Interviewer: What is the target?

Designer: SarZ, a helix-turn-helix transcriptional regulator from a Clostridiales bacterium, possibly just one domain of it. The binder is a 64-residue minibinder.

Interviewer: The target sequence is: MKTSEIVKEIMEIFVKPKRQKQHIQEIIGDLSKGEVGILAYLLNEKNNISSNELESHLQVSSARIASTLNSLEKKGLIKRSKSEEDKRKIVISITTNGITKIEEHQEKVKRYVERLVETLGEKDSLEFIRIVKRIKEITRESIIEDQKEEKC

The starting binder is: PSSSSIRFRAWVIFEEGLRLAIAIVLDEEEEEDSEEGRRRRAARAMLALLLALVRVFILEELSQ

Predicted structure:
Amino acid sequence: MKTSEIVKEIMEIFVKPKRQKQHIQEIIGDLSKGEVGILAYLLNEKNNISSNELESHLQVSSARIASTLNSLEKKGLIKRSKSEEDKRKIVISITTNGITKIEEHQEKVKRYVERLVETLGEKDSLEFIRIVKRIKEITRESIIEDQKEEKC
Amino acid sequence: PSSSSIRFRAWVIFEEGLRLAIAIVLDEEEEEDSEEGRRRRAARAMLALLLALVRVFILEELSQ
């Protein structure tokens, strides 16, 4: 089978399906992907981060970030406070309710993946893991090569 | 430094892939409910997750 035929088949898999947001919410909860991203980041990477720093990390409009942060604050999942180091600086932190909410989301994701593995079967799931590991290694090698060619 | 910005985007990218995987499974339930259809949907969902993982792998390697 030619590479071009394989690529075409792969790309056709991503034809956008009809989505029912209500059904997705039933499976993984009512957080938007932006809300999940912010909560997961605060929990796992860096708490007490400025909104300016968050904006510099996202490649989306500052209006979208502000809207997402306002939604999270209204839900009680984050809070805004003055920095201990610089009281003129406003920092964003995850609340206890925010931790609970993102952990519940992550548990629902785990259960969804468990159902996928059960449907696919052990043999094919182990093959998927092997392919993921191989692609991770190939990707790492490609990035290292590109960085050696980078001008600065 | 720049690794923080890459990791934030990685969380969003993974969530996007997850939602695509779920949508694939939900969409095909309306058209086909057979053992072969269920396996095909699961395989497509896993490939959607693979795409998200590849994008995350790229971002993680850039953080080093």

Where do they meet?

Designer: On a mostly helical surface. The binder's first helix runs past target His57, Lys33, Ile28 and Tyr112. Its second covers a hydrophobic stretch including target Leu116, Phe128 and Val132. Every structure and outcome here is computed, with nothing measured.

Interviewer: Each round edits the parent, the best binder so far. What does Phe57 to His do?

Designer: It is predicted to be tolerated, with no gain, so the parent stays. In the second helix, Phe57 touches target Val132 and Lys136. Histidine trades Val132 for Thr139 and hydrogen-bonds to the Lys136 backbone, so a more polar ring seems to serve equally well.

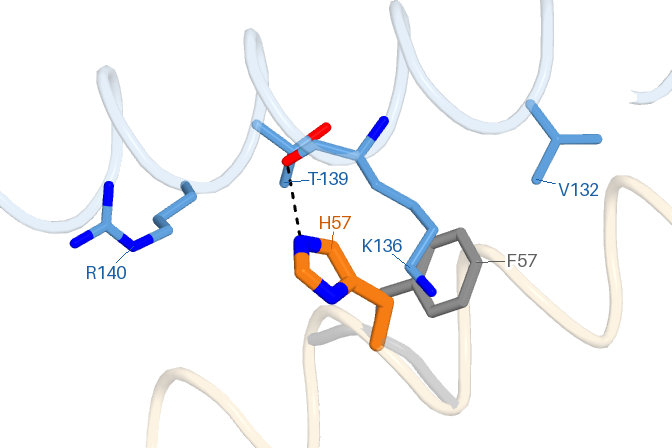
Binder Phe57 to His near target Val132, Lys136 and Thr139, with the old side chain gray, the new one orange and target residues blue. In every panel, a dashed line is a polar contact in that particular model; the text counts only contacts that most of the models share.

Interviewer: And Ser5 to Ala with Glu15 to Ile, in the first helix?

Designer: The pair ranks about level and is not kept. Ala5 gains a backbone hydrogen bond with target His57. Ile15 still lies against target Lys33 and Val36 but cannot make glutamate's hydrogen bond to His105. Gain and loss may cancel.

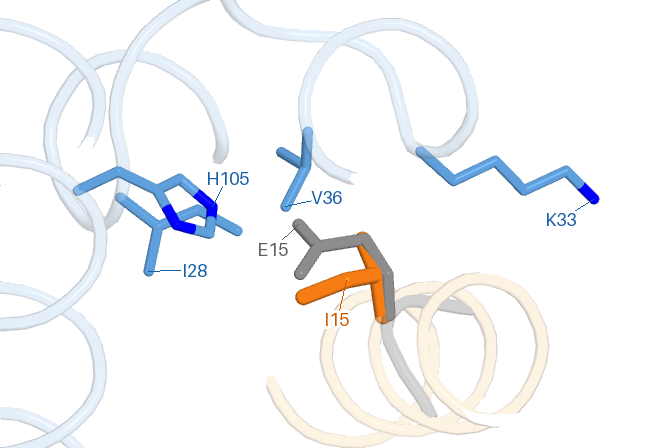
Binder Glu15 to Ile, with target Lys33, Val36 and His105.

Interviewer: What about Leu26 to Glu?

Designer: The calculation favors it, making this the new parent. At the end of the first helix, glutamate keeps leucine's contacts with target His23 and Ile27 and adds a salt bridge to Arg115. That charge pairing plausibly explains the gain.

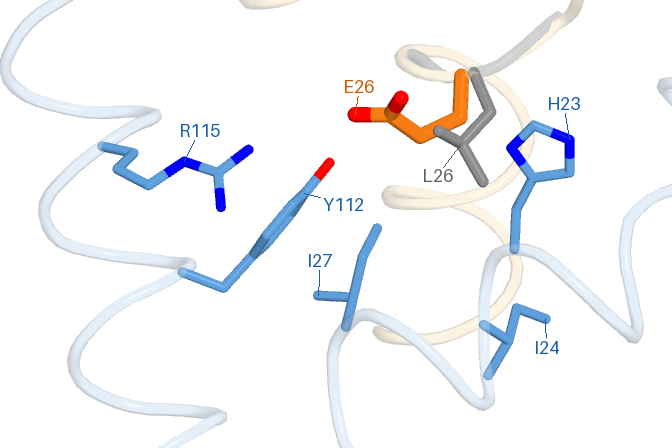
Binder Leu26 to Glu, with target His23, Ile27 and Arg115.

Interviewer: Suppose Ser5 to Ala comes alone?

Designer: It ranks better and is carried forward. Serine rests against target His57, whereas alanine forms a backbone hydrogen bond with it and touches Leu58 and Gln59. Alanine suits helices and may seat this end more snugly. That hints that Ile15 masked a benefit earlier, though the parent differed.

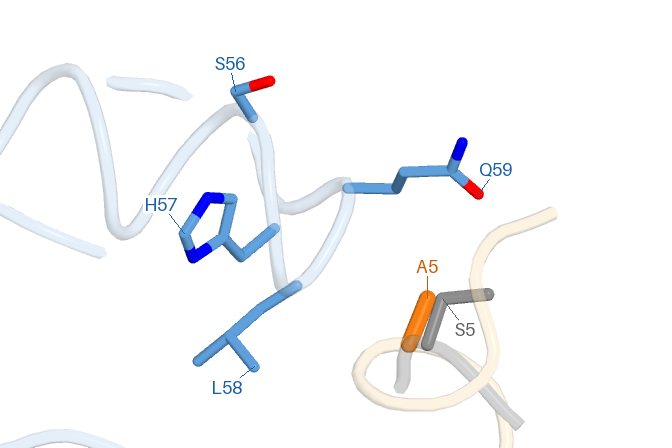
Binder Ser5 to Ala, with target His57, Leu58 and Gln59.

Interviewer: How does Ala21 to Ile fare?

Designer: The modelled interaction gets much weaker, and the swap is dropped. Both side chains only graze target Tyr112, so the contacts explain little. Perhaps a bulky, branched residue fits poorly at this point in the first helix.

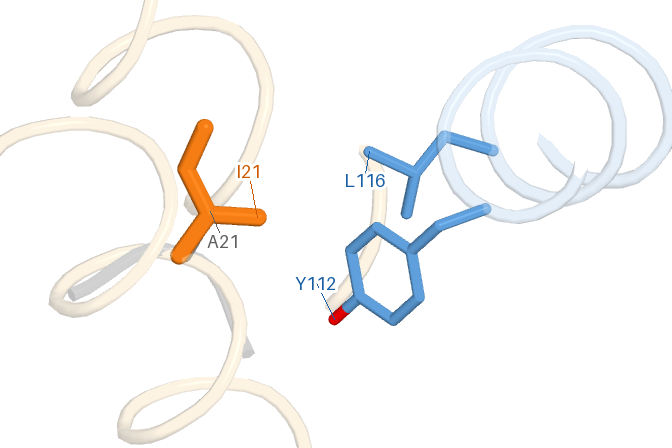
Binder Ala21 to Ile, with target Tyr112 and Leu116.

Interviewer: Now take Phe8 to Val, Arg19 to Lys and Glu61 to Arg together.

Designer: They are strongly disfavored, so the parent stands. Val8 loses the ring's contacts with target Ile38 and Val60, though it touches Tyr41. Lys19 lacks arginine's hydrogen bond to the target Leu31 backbone. Arg61 replaces a salt bridge to target Arg140 with a like charge. Any of these could contribute.

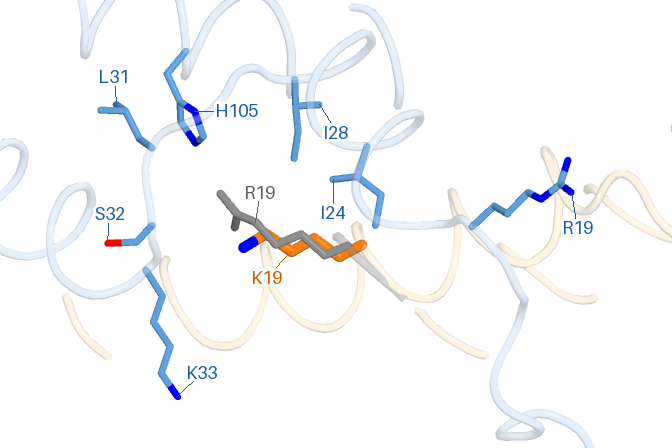
Binder Arg19 to Lys, with target Ile24, Ile28 and Leu31.

Interviewer: What happens with Glu16 to Trp, Ala43 to Met and Glu61 to Gln?

Designer: That set ranks worse and is discarded. Met43 reaches target Leu120, which alanine hardly meets. However, Trp16 gives up the salt bridge to target Lys33, and Gln61 the one to Arg140. Losing the acids may outweigh the added packing.

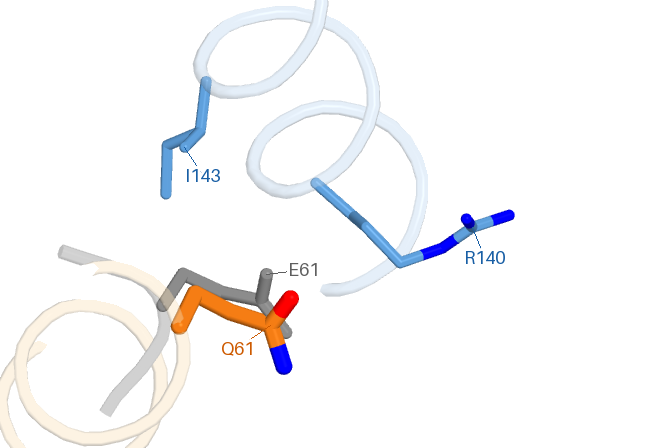
Binder Glu61 to Gln, with target Arg140 and Ile143.

Interviewer: And Phe8 to Tyr, Glu29 to Gln and Leu53 to Ser?

Designer: The trio is superior by the score and becomes the parent. Tyr8 keeps a ring against target Gly37, Leu58 and Val60, though it loses Ile38. Gln29, in the loop, loosens the contact with target Lys18. Ser53 exchanges leucine's packing on target Val132 for a hydrogen bond to Lys136. That bond may help, but the credit cannot be divided.

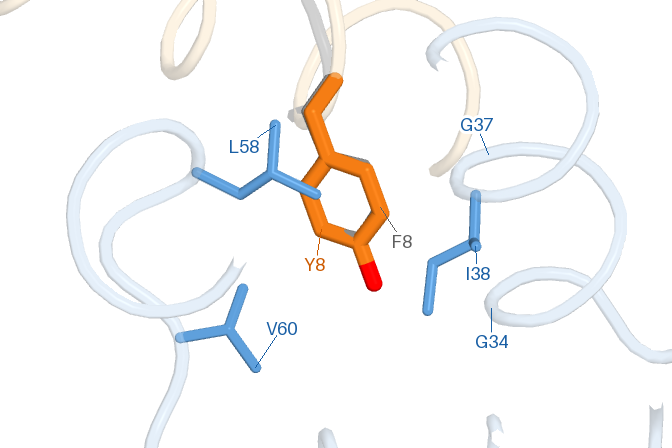
Binder Phe8 to Tyr, with target Gly37, Ile38, Leu58 and Val60.

Interviewer: How about Arg19 to Lys, Ala23 to Asp and Glu30 to Phe?

Designer: These are predicted to be damaging and are left behind. Lys19 keeps the bond to the target Leu31 backbone this time but loses touch with Lys33. Asp23 meets target Pro17, and loop position 30 has no lasting partner either way. These contacts reveal no clear cause.

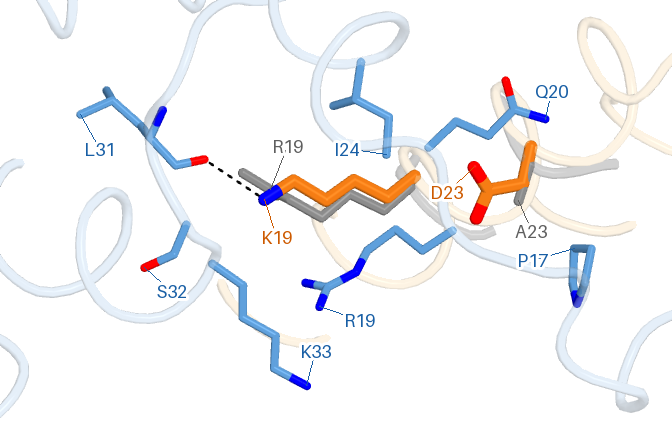
Binder Arg19 to Lys and Ala23 to Asp, with target Pro17, Leu31 and Lys33.

Interviewer: What comes of Ser2 to Tyr, Leu50 to Lys and Ser53 to Lys?

Designer: They rank far worse, and the parent is unchanged. The binder cannot be placed reliably, so only the old contacts guide us. Ser2 hydrogen-bonds to the target His57 backbone, Leu50 lies on Phe128 and Val132, and Ser53 bonds to Lys136. The lysines would presumably put charge on a hydrophobic patch and beside another positive charge.

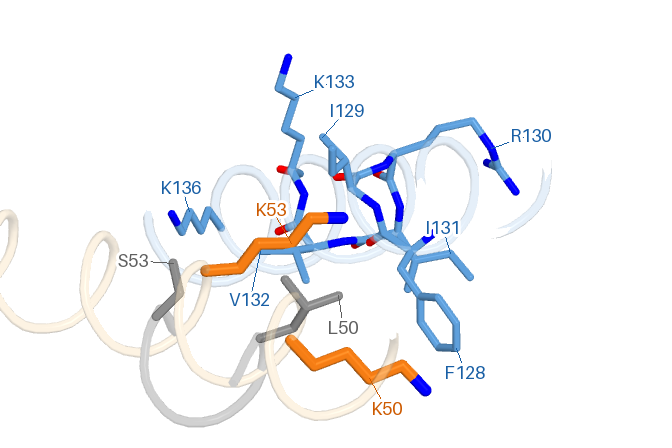
Binder Leu50 to Lys and Ser53 to Lys, laid onto the parent's pose, with target Phe128, Val132 and Lys136.

Interviewer: What does Ala23 to Tyr do?

Designer: The calculation is essentially indifferent, so alanine stays. It only brushes target Gln20, while tyrosine spreads over target Pro17, Arg19 and Ile24. There seems to be room here, but filling it earns nothing.

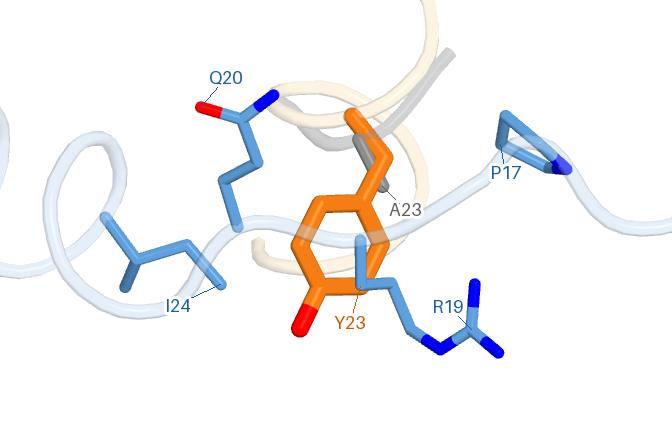
Binder Ala23 to Tyr, with target Pro17, Arg19, Gln20 and Ile24.

Interviewer: And binder Arg19 to Gln?

Designer: It is predicted to be tolerated, without displacing the parent. Arginine lies along target Ile24, Ile28 and Lys33 and bonds to the Leu31 backbone, all of which glutamine merely skims. Those contacts look dispensable, so losing them probably does not explain the rounds containing Lys19.

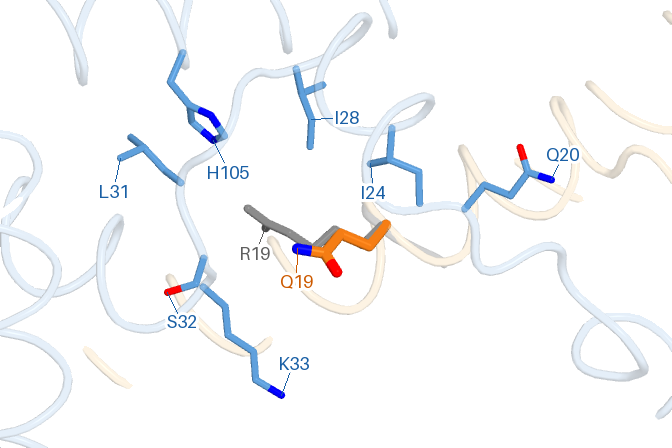
Binder Arg19 to Gln, with target Ile24, Ile28, Leu31 and Lys33.

Interviewer: Consider Arg44 to Lys, Leu50 to Ile and Leu62 to Arg, all in the second helix.

Designer: The modelled interaction gets stronger, and all are kept. Arg44 sits near the like charge of target Lys16, while Lys44 just brushes Ile13. Ile50 preserves the packing on target Phe128 and Val132, and Arg62 that on Ile143. Relieved repulsion is a possible reason, though no swap is isolated.

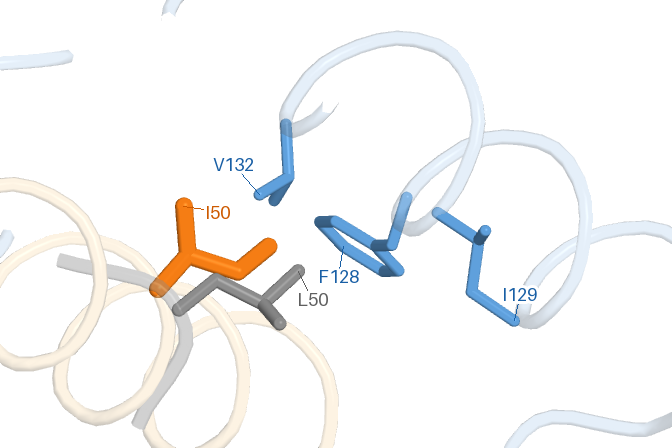
Binder Leu50 to Ile, with target Phe128 and Val132.

Interviewer: What about Ser4 to Ala?

Designer: It ranks about the same, and serine remains. Alanine still touches target His57 but loses Tyr41 and the hydrogen bond to Glu45. That bond, at the tip of the first helix, apparently adds little.

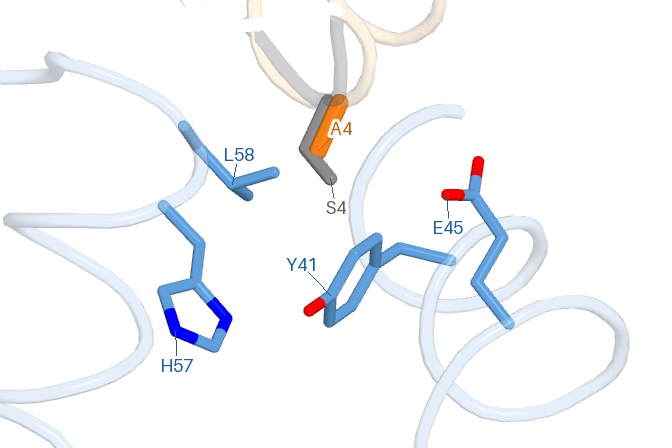
Binder Ser4 to Ala, with target Tyr41, Glu45 and His57.

Interviewer: And Trp11 to Gln with Ala21 to Ser?

Designer: The calculation favors the pair, which becomes the parent. Tryptophan covers target Val36, Gly37, Ala40 and Gln106, while glutamine keeps only Val36. Ser21 retains the backbone hydrogen bond to target Tyr112 and adds packing and a side-chain bond, perhaps because it is small and polar, unlike isoleucine. Binder Lys44 also gains a salt bridge to target Glu12. Either swap could be responsible.

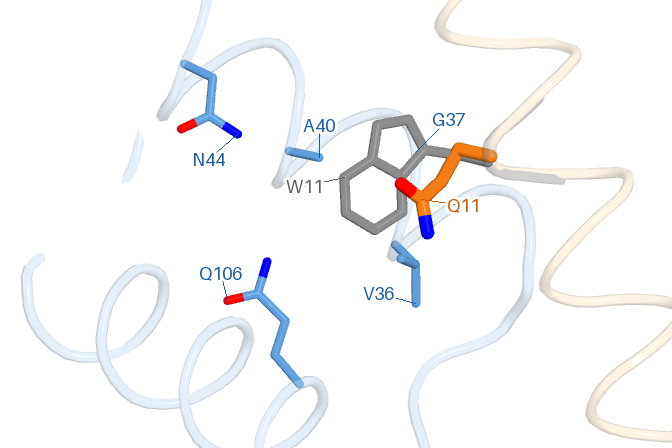
Binder Trp11 to Gln, with target Val36, Gly37, Ala40 and Gln106.

Interviewer: What do Pro1 to Gln, Ser2 to Arg and Glu28 to Asn do?

Designer: They leave the ranking about where it was and are not adopted. Gln1 gains a hydrogen bond to target His57, while Arg2 loses serine's bond to that residue's backbone, possibly an even trade. Loop position 28 goes from grazing target Arg19 to having no stable contact.

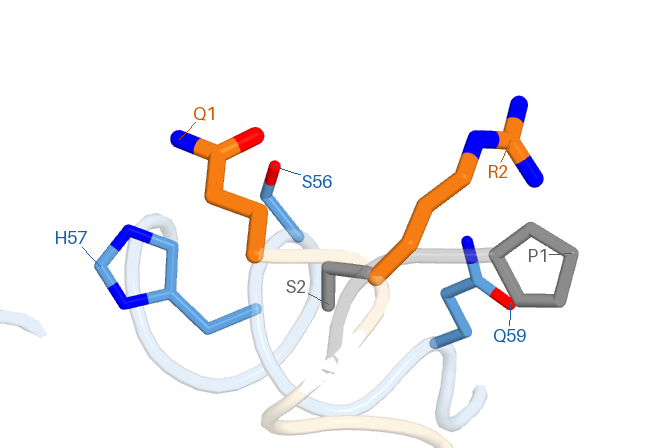
Binder Pro1 to Gln and Ser2 to Arg, with target His57 and Gln59.

Interviewer: Which design comes out best overall?

Designer: The parent that gained Gln11 and Ser21. It ranks far better than the start, with a confidently predicted interface, and also carries Ala5, Tyr8, Glu26, Gln29, Lys44, Ile50, Ser53 and Arg62.

Its sequence is: PSSSAIRYRAQVIFEEGLRLSIAIVEDEQEEEDSEEGRRRRAAKAMLALILASVRVFILEERSQ

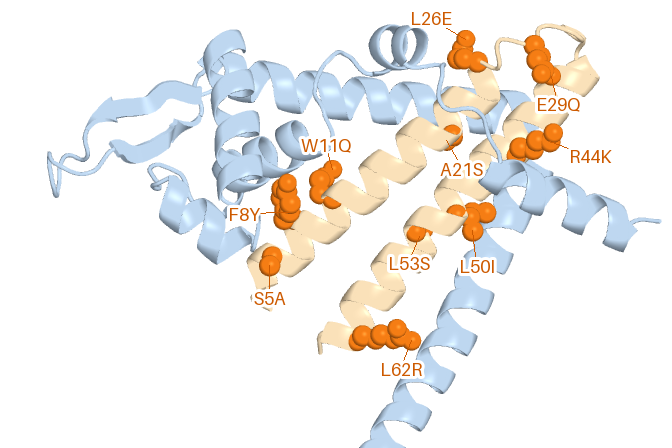
The whole final complex, with the target pale blue, the binder pale orange and side chains that differ from the start as orange spheres.

Interviewer: So what does this target want from a binder?

Designer: The predictions favor a hydrophobic center with matched polar edges. Binder Leu18 and Ile22 cover target Ile28 and Tyr112, while Met46, Leu47 and Ile50 cover Phe128 and its neighbors, although most of these positions were never varied. The best design also has an aromatic ring at binder position 8, against target Gly37 and Leu58.

The clearest single gains are binder Ala5 beside target His57 and binder Glu26 near target Arg115, though that salt bridge is absent from the final model. Evidence from combined swaps supports acids at binder positions 16 and 61, facing target Lys33 and Arg140, and serines at 21 and 53, bonding to target Tyr112 and Lys136. Binder positions 4, 19, 23 and 57 each tolerate a change.

The predictions argue against branched bulk at binder position 21 and, less directly, against charge at 50 or positive residues at 53 and 61, where they would face the target's own positive charges.